The starting design is a 67-residue minibinder of three helices, set against a largely helical surface of the manganese transport regulator from Bacillota. All structures and outcomes described here are computed, with no affinity measurement behind them.

The target sequence is MDKGSSFYTFKGYQLNNNEQITSSMEDYLEMISRMLKTKEVVRISELAEKLHVKPSSASKMAGNLKYFGLVIFEKYGYIKLTDAGEALGEYLLYRHDVLDKFLRFVNNSENETEQVEKIEHFLNEKTIRNIERLVKDLYAPQT

The starting binder sequence is QSQSSFKKIIDGLSISHLKALLKVLEAILSAVAKKSKGDDEYKEIINELYSQIKAVAEKLKEKEKNQ

The predicted pose of the binder on its target:
Amino acid sequence: MDKGSSFYTFKGYQLNNNEQITSSMEDYLEMISRMLKTKEVVRISELAEKLHVKPSSASKMAGNLKYFGLVIFEKYGYIKLTDAGEALGEYLLYRHDVLDKFLRFVNNSENETEQVEKIEHFLNEKTIRNIERLVKDLYAPQT
Amino acid sequence: QSQSSFKKIIDGLSISHLKALLKVLEAILSAVAKKSKGDDEYKEIINELYSQIKAVAEKLKEKEKNQ
């Protein structure tokens, strides 16, 4: 499987190989989505703190996310998600949760966040959906 | 947790679950190994996945013989 088959959005549109959403962009969007679960807006300083990066790096990435139509970002204000950003962010949070449950099961552990974040970018949606199906079967009491 | 913990987990799985688990582990290993491109950061998880795949494959063969 080449890199072209791994660039995917929840809207289903395809980008050519020159304009892919990077793993770093996914990390930022996932964090923005997570923060918006409890906040109305996300500020650059808060995002930078959560990601342990410089504010200038976070600002630059927010600009990249804006270019791809995933966020609304004002230089002196805050970050909001577009409809596309919300859809992709929901998928990224879902992907993280599914893979976390799987790794916790196979490794018999209570926390797999580090490993999830290392590898989740490599897994396509089909693989994630297959993992979800397996996890549900493994945790379900049999009727 | 240890590799022996994983072996205890798979001891309790049906042939159907072992087949599904094997396919999932293989897909993860393939994606990680190819896309990490030899980056040492991923060496430990690749080795763990490989070990888990071997254990599942061995357990599956064992259970299929006793079917």
């Amino acid at each position: 499987m080449d890199k072209g088959s791994s660039f995917y959005t929840f809207k289903g549109y395809q980008l050519n190989n020159n304009e892919q959403i990077t793993s770093s962009m996914e990390d930022y969007l996932e964090m923005i989505s997570r923060m918006l679960k409890t906040k109305e807006v996300v500020r650059i300083s808060e995002l930078a703190e959560k990601l342990h990066v410089k504010p200038s790096s976070a600002s630059k990435m927010a600009g990249n996310l804006k270019y791809f139509g995933l966020v609304i970002f004002e230089k002196y204000g805050y970050i909001k998600l577009t409809d596309a950003g919300e859809a992709l962010g929901e998928y990224l949070l879902y992907r993280h949760d599914v893979l976390d449950k799987f790794l916790r099961f196979v490794n018999n552990s209570e926390n797999e966040t580090e490993q999830v974040e290392k590898i989740e970018h490599f897994l396509n949606e089909k693989t994630i959906r297959n993992i979800e199906r397996l996890v549900k079967d493994l945790y379900a009491p049999q009727t | 947790q240890s590799q022996s913990s994983f072996k205890k987990i798979i001891d309790g799985l049906s042939i159907s679950h072992l087949k599904a688990l094997l396919k999932v582990l293989e897909a993860i290993l393939s994606a990680v190994a190819k896309k990490s491109k030899g980056d040492d950061e991923y060496k430990e998880i690749i080795n763990e996945l490989y070990s888990q795949i071997k254990a599942v494959a061995e357990k599956l063969k064992e259970k299929e013989k006793n079917q």

Residues numbered above 100 belong to the target, and all lower numbers to the binder. The binder's second helix lays L21, V24, L25 and I28 around the target's F102, then continues toward F122, which it meets with A31, V32, K35 and S36. From the first helix and the following loop, F6, I9 and L13 rest on V106, F105 and L138, respectively, while S5 forms a hydrogen bond to N108. The third helix places E41 and Y42 against K118 and I45 against Q115 and I119, and its Q52 is hydrogen-bonded to N107.

The first round changes L to M at position 13 and V to I at position 24, and this binder is predicted to outbind the starting design. In the loop, M13 keeps leucine's contact with the target's L138. I24 touches the same F102, N130, I131 and L134 as valine did, and its extra carbon may fill this mostly nonpolar hollow better. Elsewhere, H17 gains L134, I28 leaves I131, and E41 loses a backbone hydrogen bond to K118. Neither mutation can be credited alone, and both are carried forward.

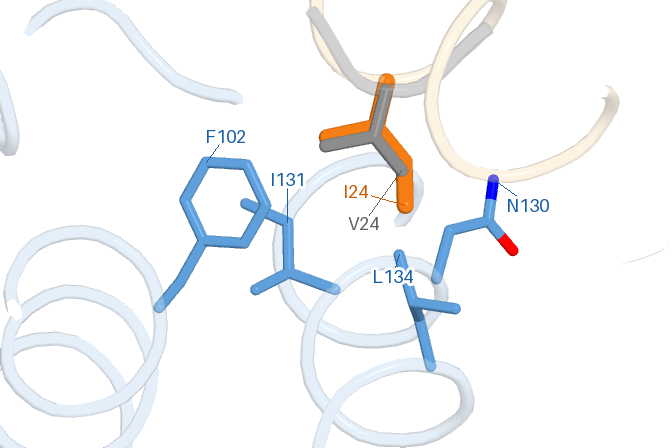
V to I at position 24 beside F102, N130, I131 and L134, with the old side chain in gray, the new one in orange and target residues in blue. Here and below, any dashes link polar atoms that lie close in one sampled model; the discussion ignores those that don't recur across predictions.

With E to A at position 41, in the third helix, predicted binding worsens. Glutamate lies against the target's K118, whereas alanine makes only a backbone hydrogen bond to it. Losing a long, acidic side chain beside a lysine plausibly costs more than that bond returns, and E41 stays.

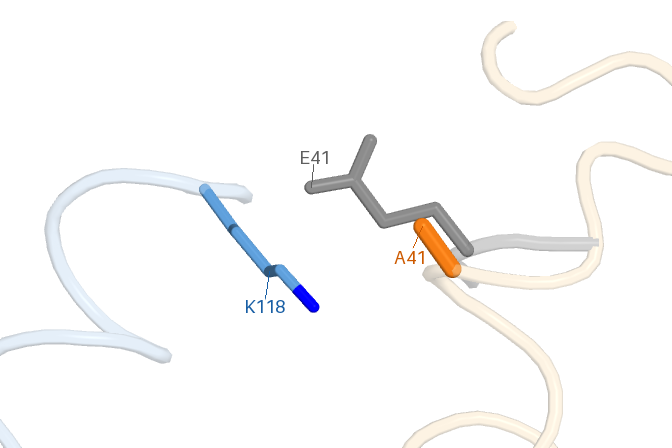
E to A at position 41, with the target's K118.

Given F to M at position 6, modelled binding to the target drops. Methionine still reaches V106 from the first helix, but the neighbouring S5 loses its hydrogen bond to N108. A rigid aromatic ring may seat this end of the binder better than a flexible chain does, and F6 is retained.

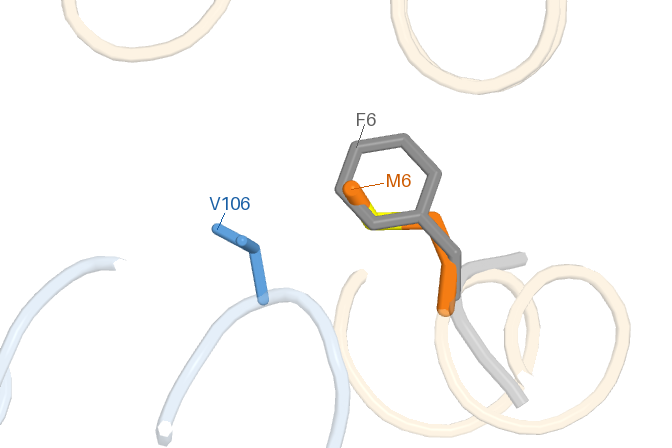
F to M at position 6, with the target's V106.

The next round combines L to F at position 21 with I to M at position 45, and the computed consequence is greatly weakened binding. F21 keeps leucine's partners, F102 and L134, and adds V106, while M45 stays on Q115 and I119. The contacts alone do not explain the loss. The ring may crowd the centre of the interface, or methionine may give less support than branched isoleucine. Neither is kept.

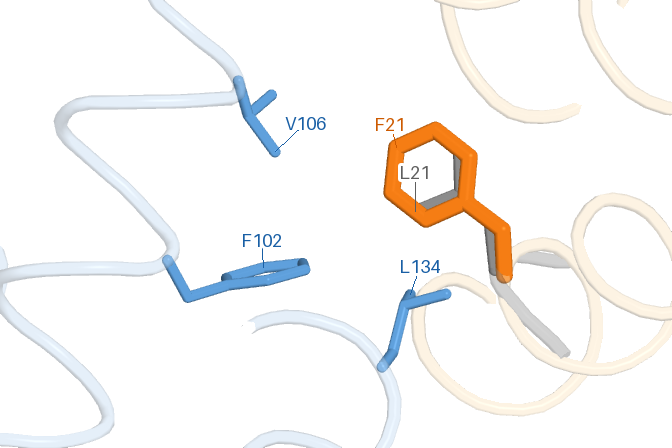
L to F at position 21, among the target's F102, V106 and L134.

Together, V to Q at position 32, K to T at position 35, Y to Q at position 42 and Q to I at position 52 render the binder less sticky toward the target in the prediction. Q32 keeps I119 and forms a hydrogen bond to Q115 but leaves F122, while T35 adds K118 and I119 to its F122 contact. Q42 no longer holds the tyrosine's partners, K118 and F122, and I52 trades the N107 hydrogen bond for contact with V106. Contacts also shift along the first two helices. Thinner nonpolar cover over F122 is one possible cause, and the whole set is dropped.

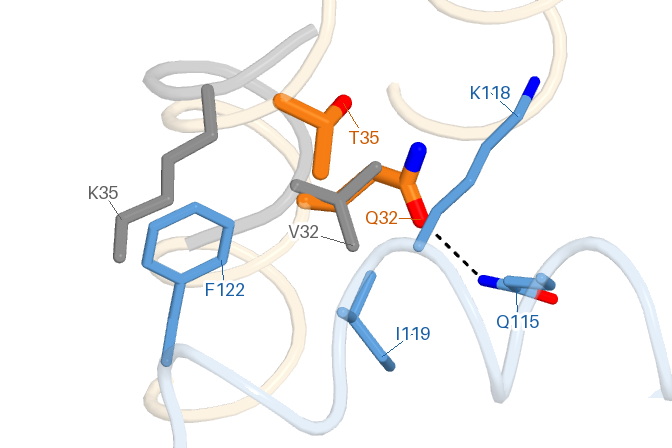
K to T at position 35 and V to Q at position 32 near Q115, K118, I119 and F122, with the old binder laid onto the new pose.

Changing L to R at position 25 appears detrimental to predicted binding. Arginine still touches the target's F102, but it brings a charge to a nonpolar patch. Although I9 gains V106, the hydrogen bonds from S5 to N108 and from Q52 to N107 disappear, as does the contact of I45 with Q115. This suggests that the binder shifts to accommodate arginine, and L25 remains.

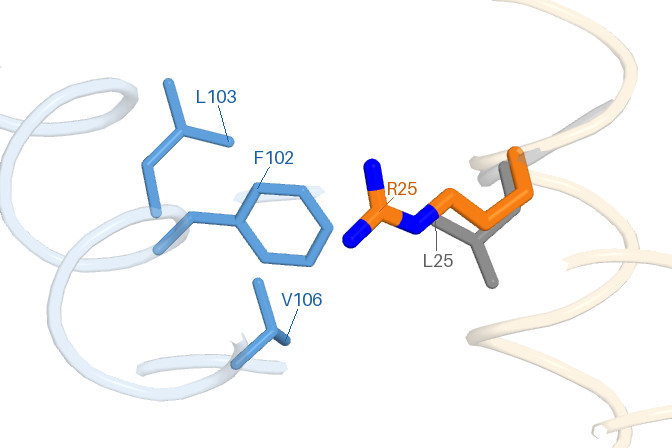
L to R at position 25, with the target's F102, L103 and V106.

The binder with S to T at position 36 is expected to outbind the best design so far. Serine only grazes the target's F122, whereas threonine, with an added methyl group, sits against the ring. Nearby, E41 recovers its backbone hydrogen bond to K118 and forms a salt bridge with it. A closer fit on F122 may settle this whole end of the interface, and T36 is carried forward.

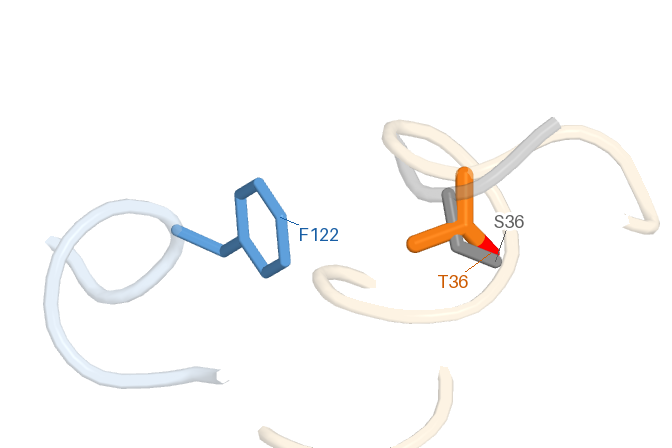
S to T at position 36, beside the target's F122.

With Q to M at position 52, computed binding holds at about the same level. This third-helix residue exchanges its hydrogen bond to N107 for nonpolar contact with V106, and the salt bridge between E41 and K118 is lost. The new packing seems roughly to offset the polar losses. Without a clear gain, Q52 stays.

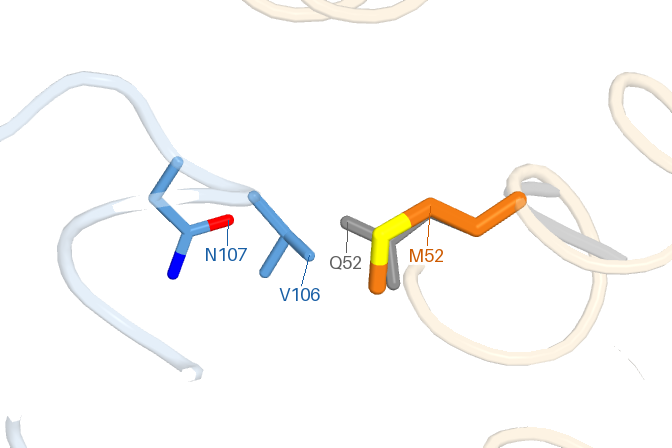
Q to M at position 52, with the target's V106 and N107.

Given F to W at position 6, L to F at position 25, V to P at position 32 and E to D at position 41, predicted binding drops steeply. The original residues touch V106, F102, the I119 and F122 pair, and K118, respectively, but the variant cannot be placed reliably, so its contacts are unknown. Proline within the second helix is a natural suspect because it interrupts backbone hydrogen bonding, although the larger rings could also interfere. All are discarded.

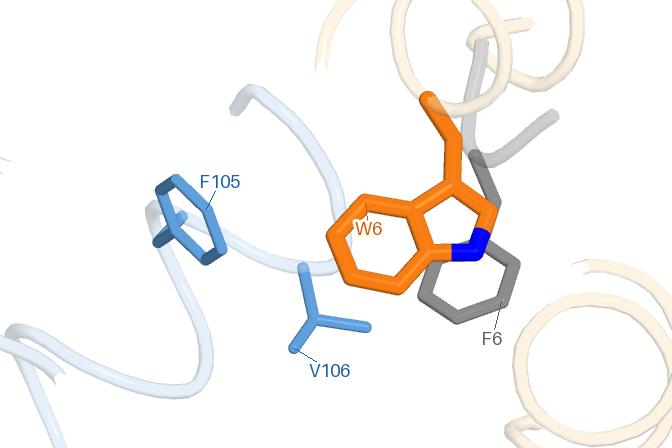
F to W at position 6, with the target's F105 and V106.

Another round makes L to M at position 21, I to A at position 24, A to F at position 31 and V to I at position 32, with sharply weakened binding as the modelled consequence. No dependable binding arrangement emerges. Alanine would vacate much of the space that I24 fills among F102, N130, I131 and L134, while phenylalanine would add bulk where the small A31 already meets F122. Either could spoil the fit of the second helix, as could the subtler changes, and none is adopted.

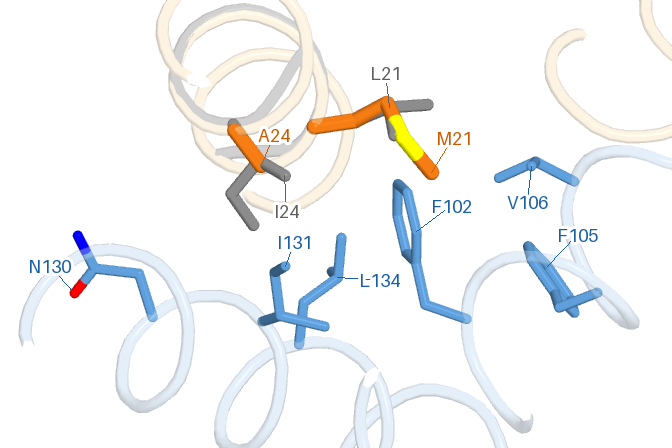
I to A at position 24 and L to M at position 21 near F102, F105, V106, N130, I131 and L134, with the variant laid onto the earlier design's pose.

In combination, G to P at position 12, S to T at position 14, K to N at position 35 and N to A at position 66 make the binder stickier toward the target, as computed. Only position 35 touches the target consistently, and it meets F122 both before and after, so the contacts offer no explanation. Proline may stiffen the loop, alanine may favor the end of the third helix, and asparagine removes a positive charge in the vicinity of the target's K118. These remain conjectures, and all the mutations are carried forward together.

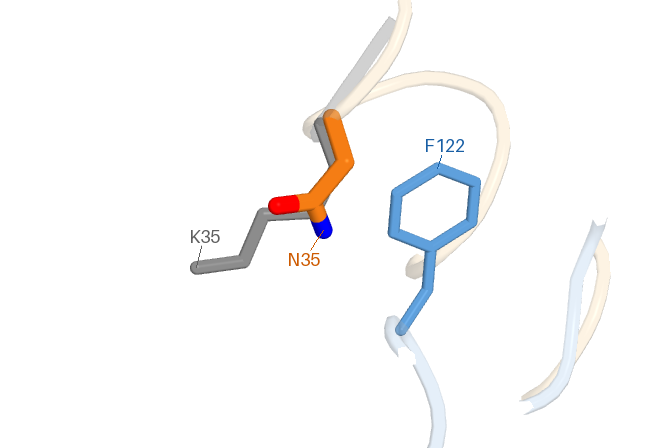
K to N at position 35, beside the target's F122.

The set of N to L at position 35, T to K at position 36, E to D at position 41 and Q to T at position 52 appears severely detrimental to predicted binding. The original residues engage F122, K118 and N107, whereas the variant's position on the target is uncertain. A long, charged lysine may fit poorly where threonine meets F122, and the shorter aspartate and threonine may fall short of their polar partners. The set is rejected.

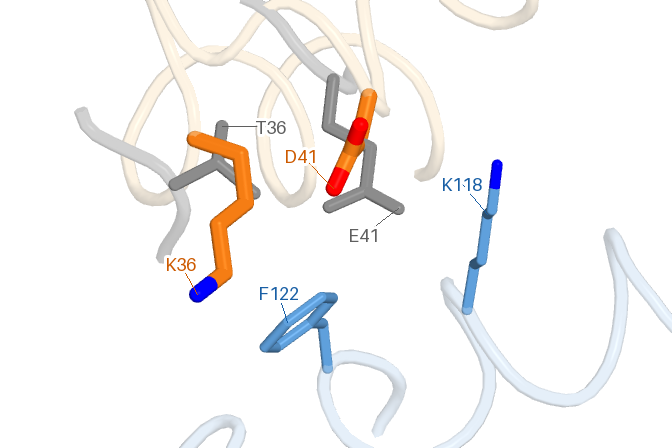
E to D at position 41 and T to K at position 36, with the target's K118 and F122.

The binder with Q to N at position 1 is predicted to roughly match the best design so far. Neither amide makes a lasting target contact from the free end of the chain, so shortening it presumably matters little. Q1 is retained.

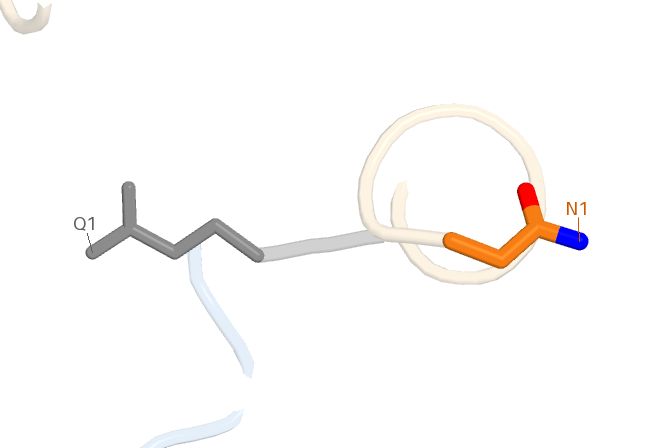
Q to N at position 1, with the old binder laid onto the new pose and no target residue near enough to be drawn.

With S to E at position 5, M to L at position 13, N to H at position 35 and E to D at position 41, expected binding holds about steady. E5 gives up serine's marginal contact with N108, L13 only brushes F105 and L138, H35 stays on F122, and I9 leaves V106. D41 keeps the backbone hydrogen bond to K118 but loses the packing and the salt bridge. That bridge therefore seems dispensable here, although the mutations could mask one another's effects. The best design so far is unchanged.

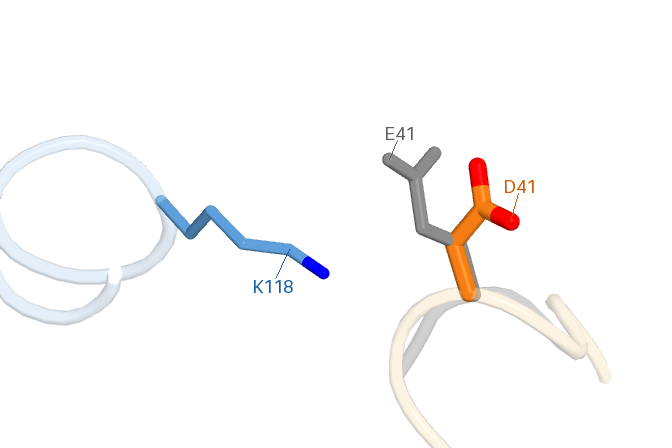
E to D at position 41, with the target's K118.

Given Q to V at position 52, computed binding drops. Like methionine earlier, valine replaces the N107 hydrogen bond with contact to V106, but now I9 loses V106 and I45 loses Q115. Since methionine is tolerated, the missing bond alone is an unlikely explanation. A short side chain branched close to the backbone may suit this helical position less well than a long, flexible one, and Q52 stays.

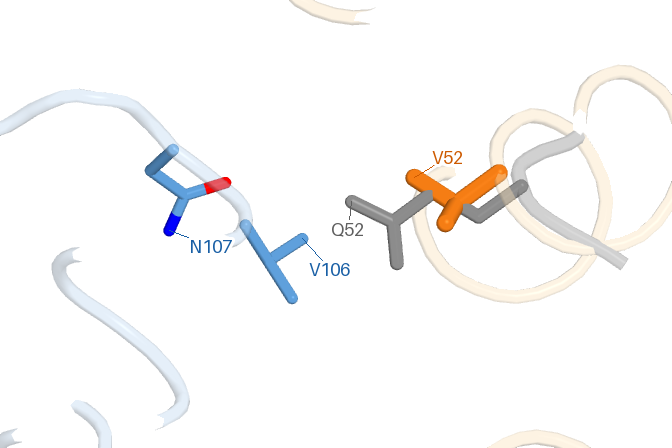
Q to V at position 52, with the target's V106 and N107.

For F to L at position 6, H to T at position 17, L to Y at position 21 and L to Y at position 25, the predicted consequence is much weaker binding. The variant has no trustworthy placement from which to read contacts. Tyrosines would push bulky rings and hydroxyl groups toward the target's F102, where leucines sat. The smaller L6 might cover V106 less well, and T17 might not reach histidine's partners, L134 and D137. The causes cannot be separated, and none of the mutations is kept.

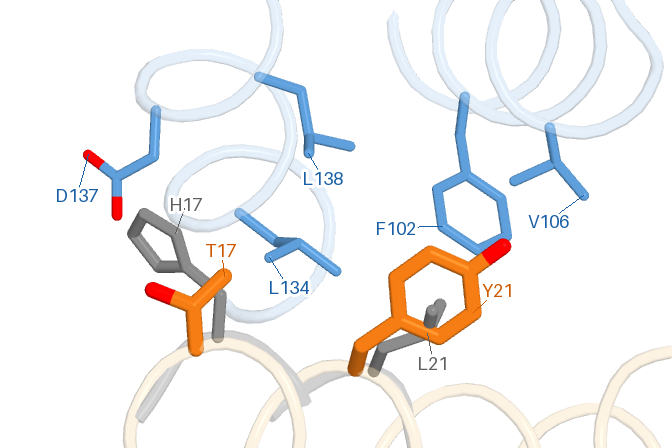
L to Y at position 21 and H to T at position 17, with the target's F102, V106, L134, D137 and L138.

Pairing L to F at position 21 with I to M at position 24 renders the modelled binder far less sticky toward the target. F21 again adds V106 to F102 and L134, while M24 keeps N130, I131 and L134 but loses F102. Around them, M13 gains F105 and I28 gains I131, while I9 leaves V106 and H17 leaves L134. Both variants carrying F21 fare very poorly, which points toward crowding by the ring, although it is never tested alone. The pair is dropped.

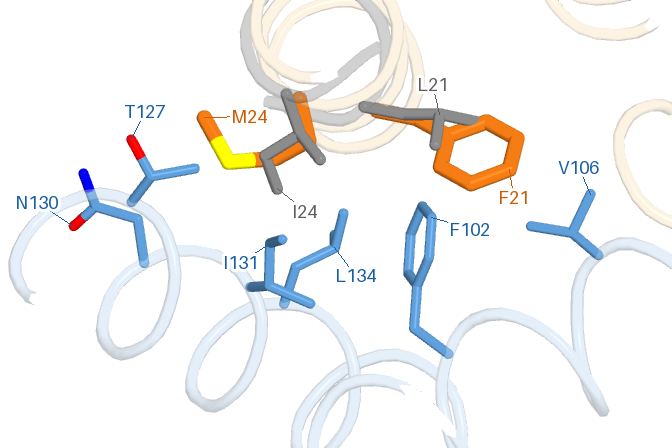
I to M at position 24 and L to F at position 21, with the target's F102, V106, T127, N130, I131 and L134.

The best design overall thus differs from the start by P12, M13, T14, I24, N35, T36 and A66. It is predicted to bind far better than the starting design, and its interface is modelled with confidence.

The final binder sequence is QSQSSFKKIIDPMTISHLKALLKILEAILSAVAKNTKGDDEYKEIINELYSQIKAVAEKLKEKEKAQ

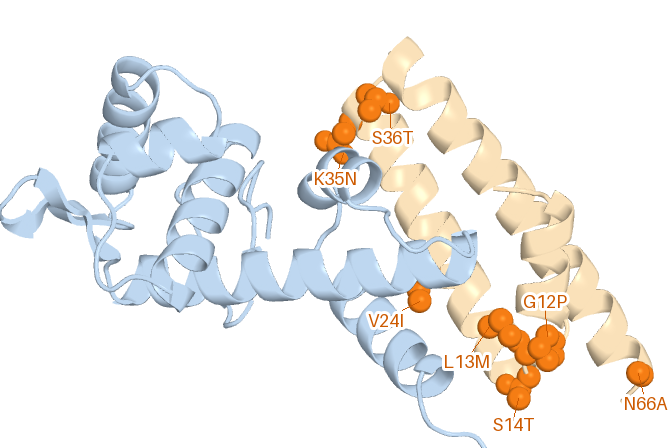
The whole final complex, with the target in pale blue, the binder in pale orange and the side chains that differ from the start as orange spheres.

For this target, the predictions favor a continuous nonpolar face on the binder's second helix. Medium-sized aliphatic side chains at positions 21, 24, 25 and 28 surround the target's F102, with I24 also reaching N130, I131 and L134. Farther along, compact residues suit the region of I119 and F122: alanine at 31, valine at 32 and threonine, in preference to serine, at 36. Position 35 accepts asparagine and apparently histidine. On one flank, phenylalanine at 6 is preferred to methionine against V106, alongside I9, M13 and H17. On the other, glutamate at 41 is preferred to alanine beside K118, accompanied by Y42 and I45, and position 52 takes a long side chain, either glutamine toward N107 or methionine toward V106.

The predictions disfavor arginine at 25 and valine at 52. With less certainty, because these occur only in combinations, they also argue against aromatic rings at 21 and 25, proline within the second helix, a much smaller residue at 24, and bulk at 31 or 36.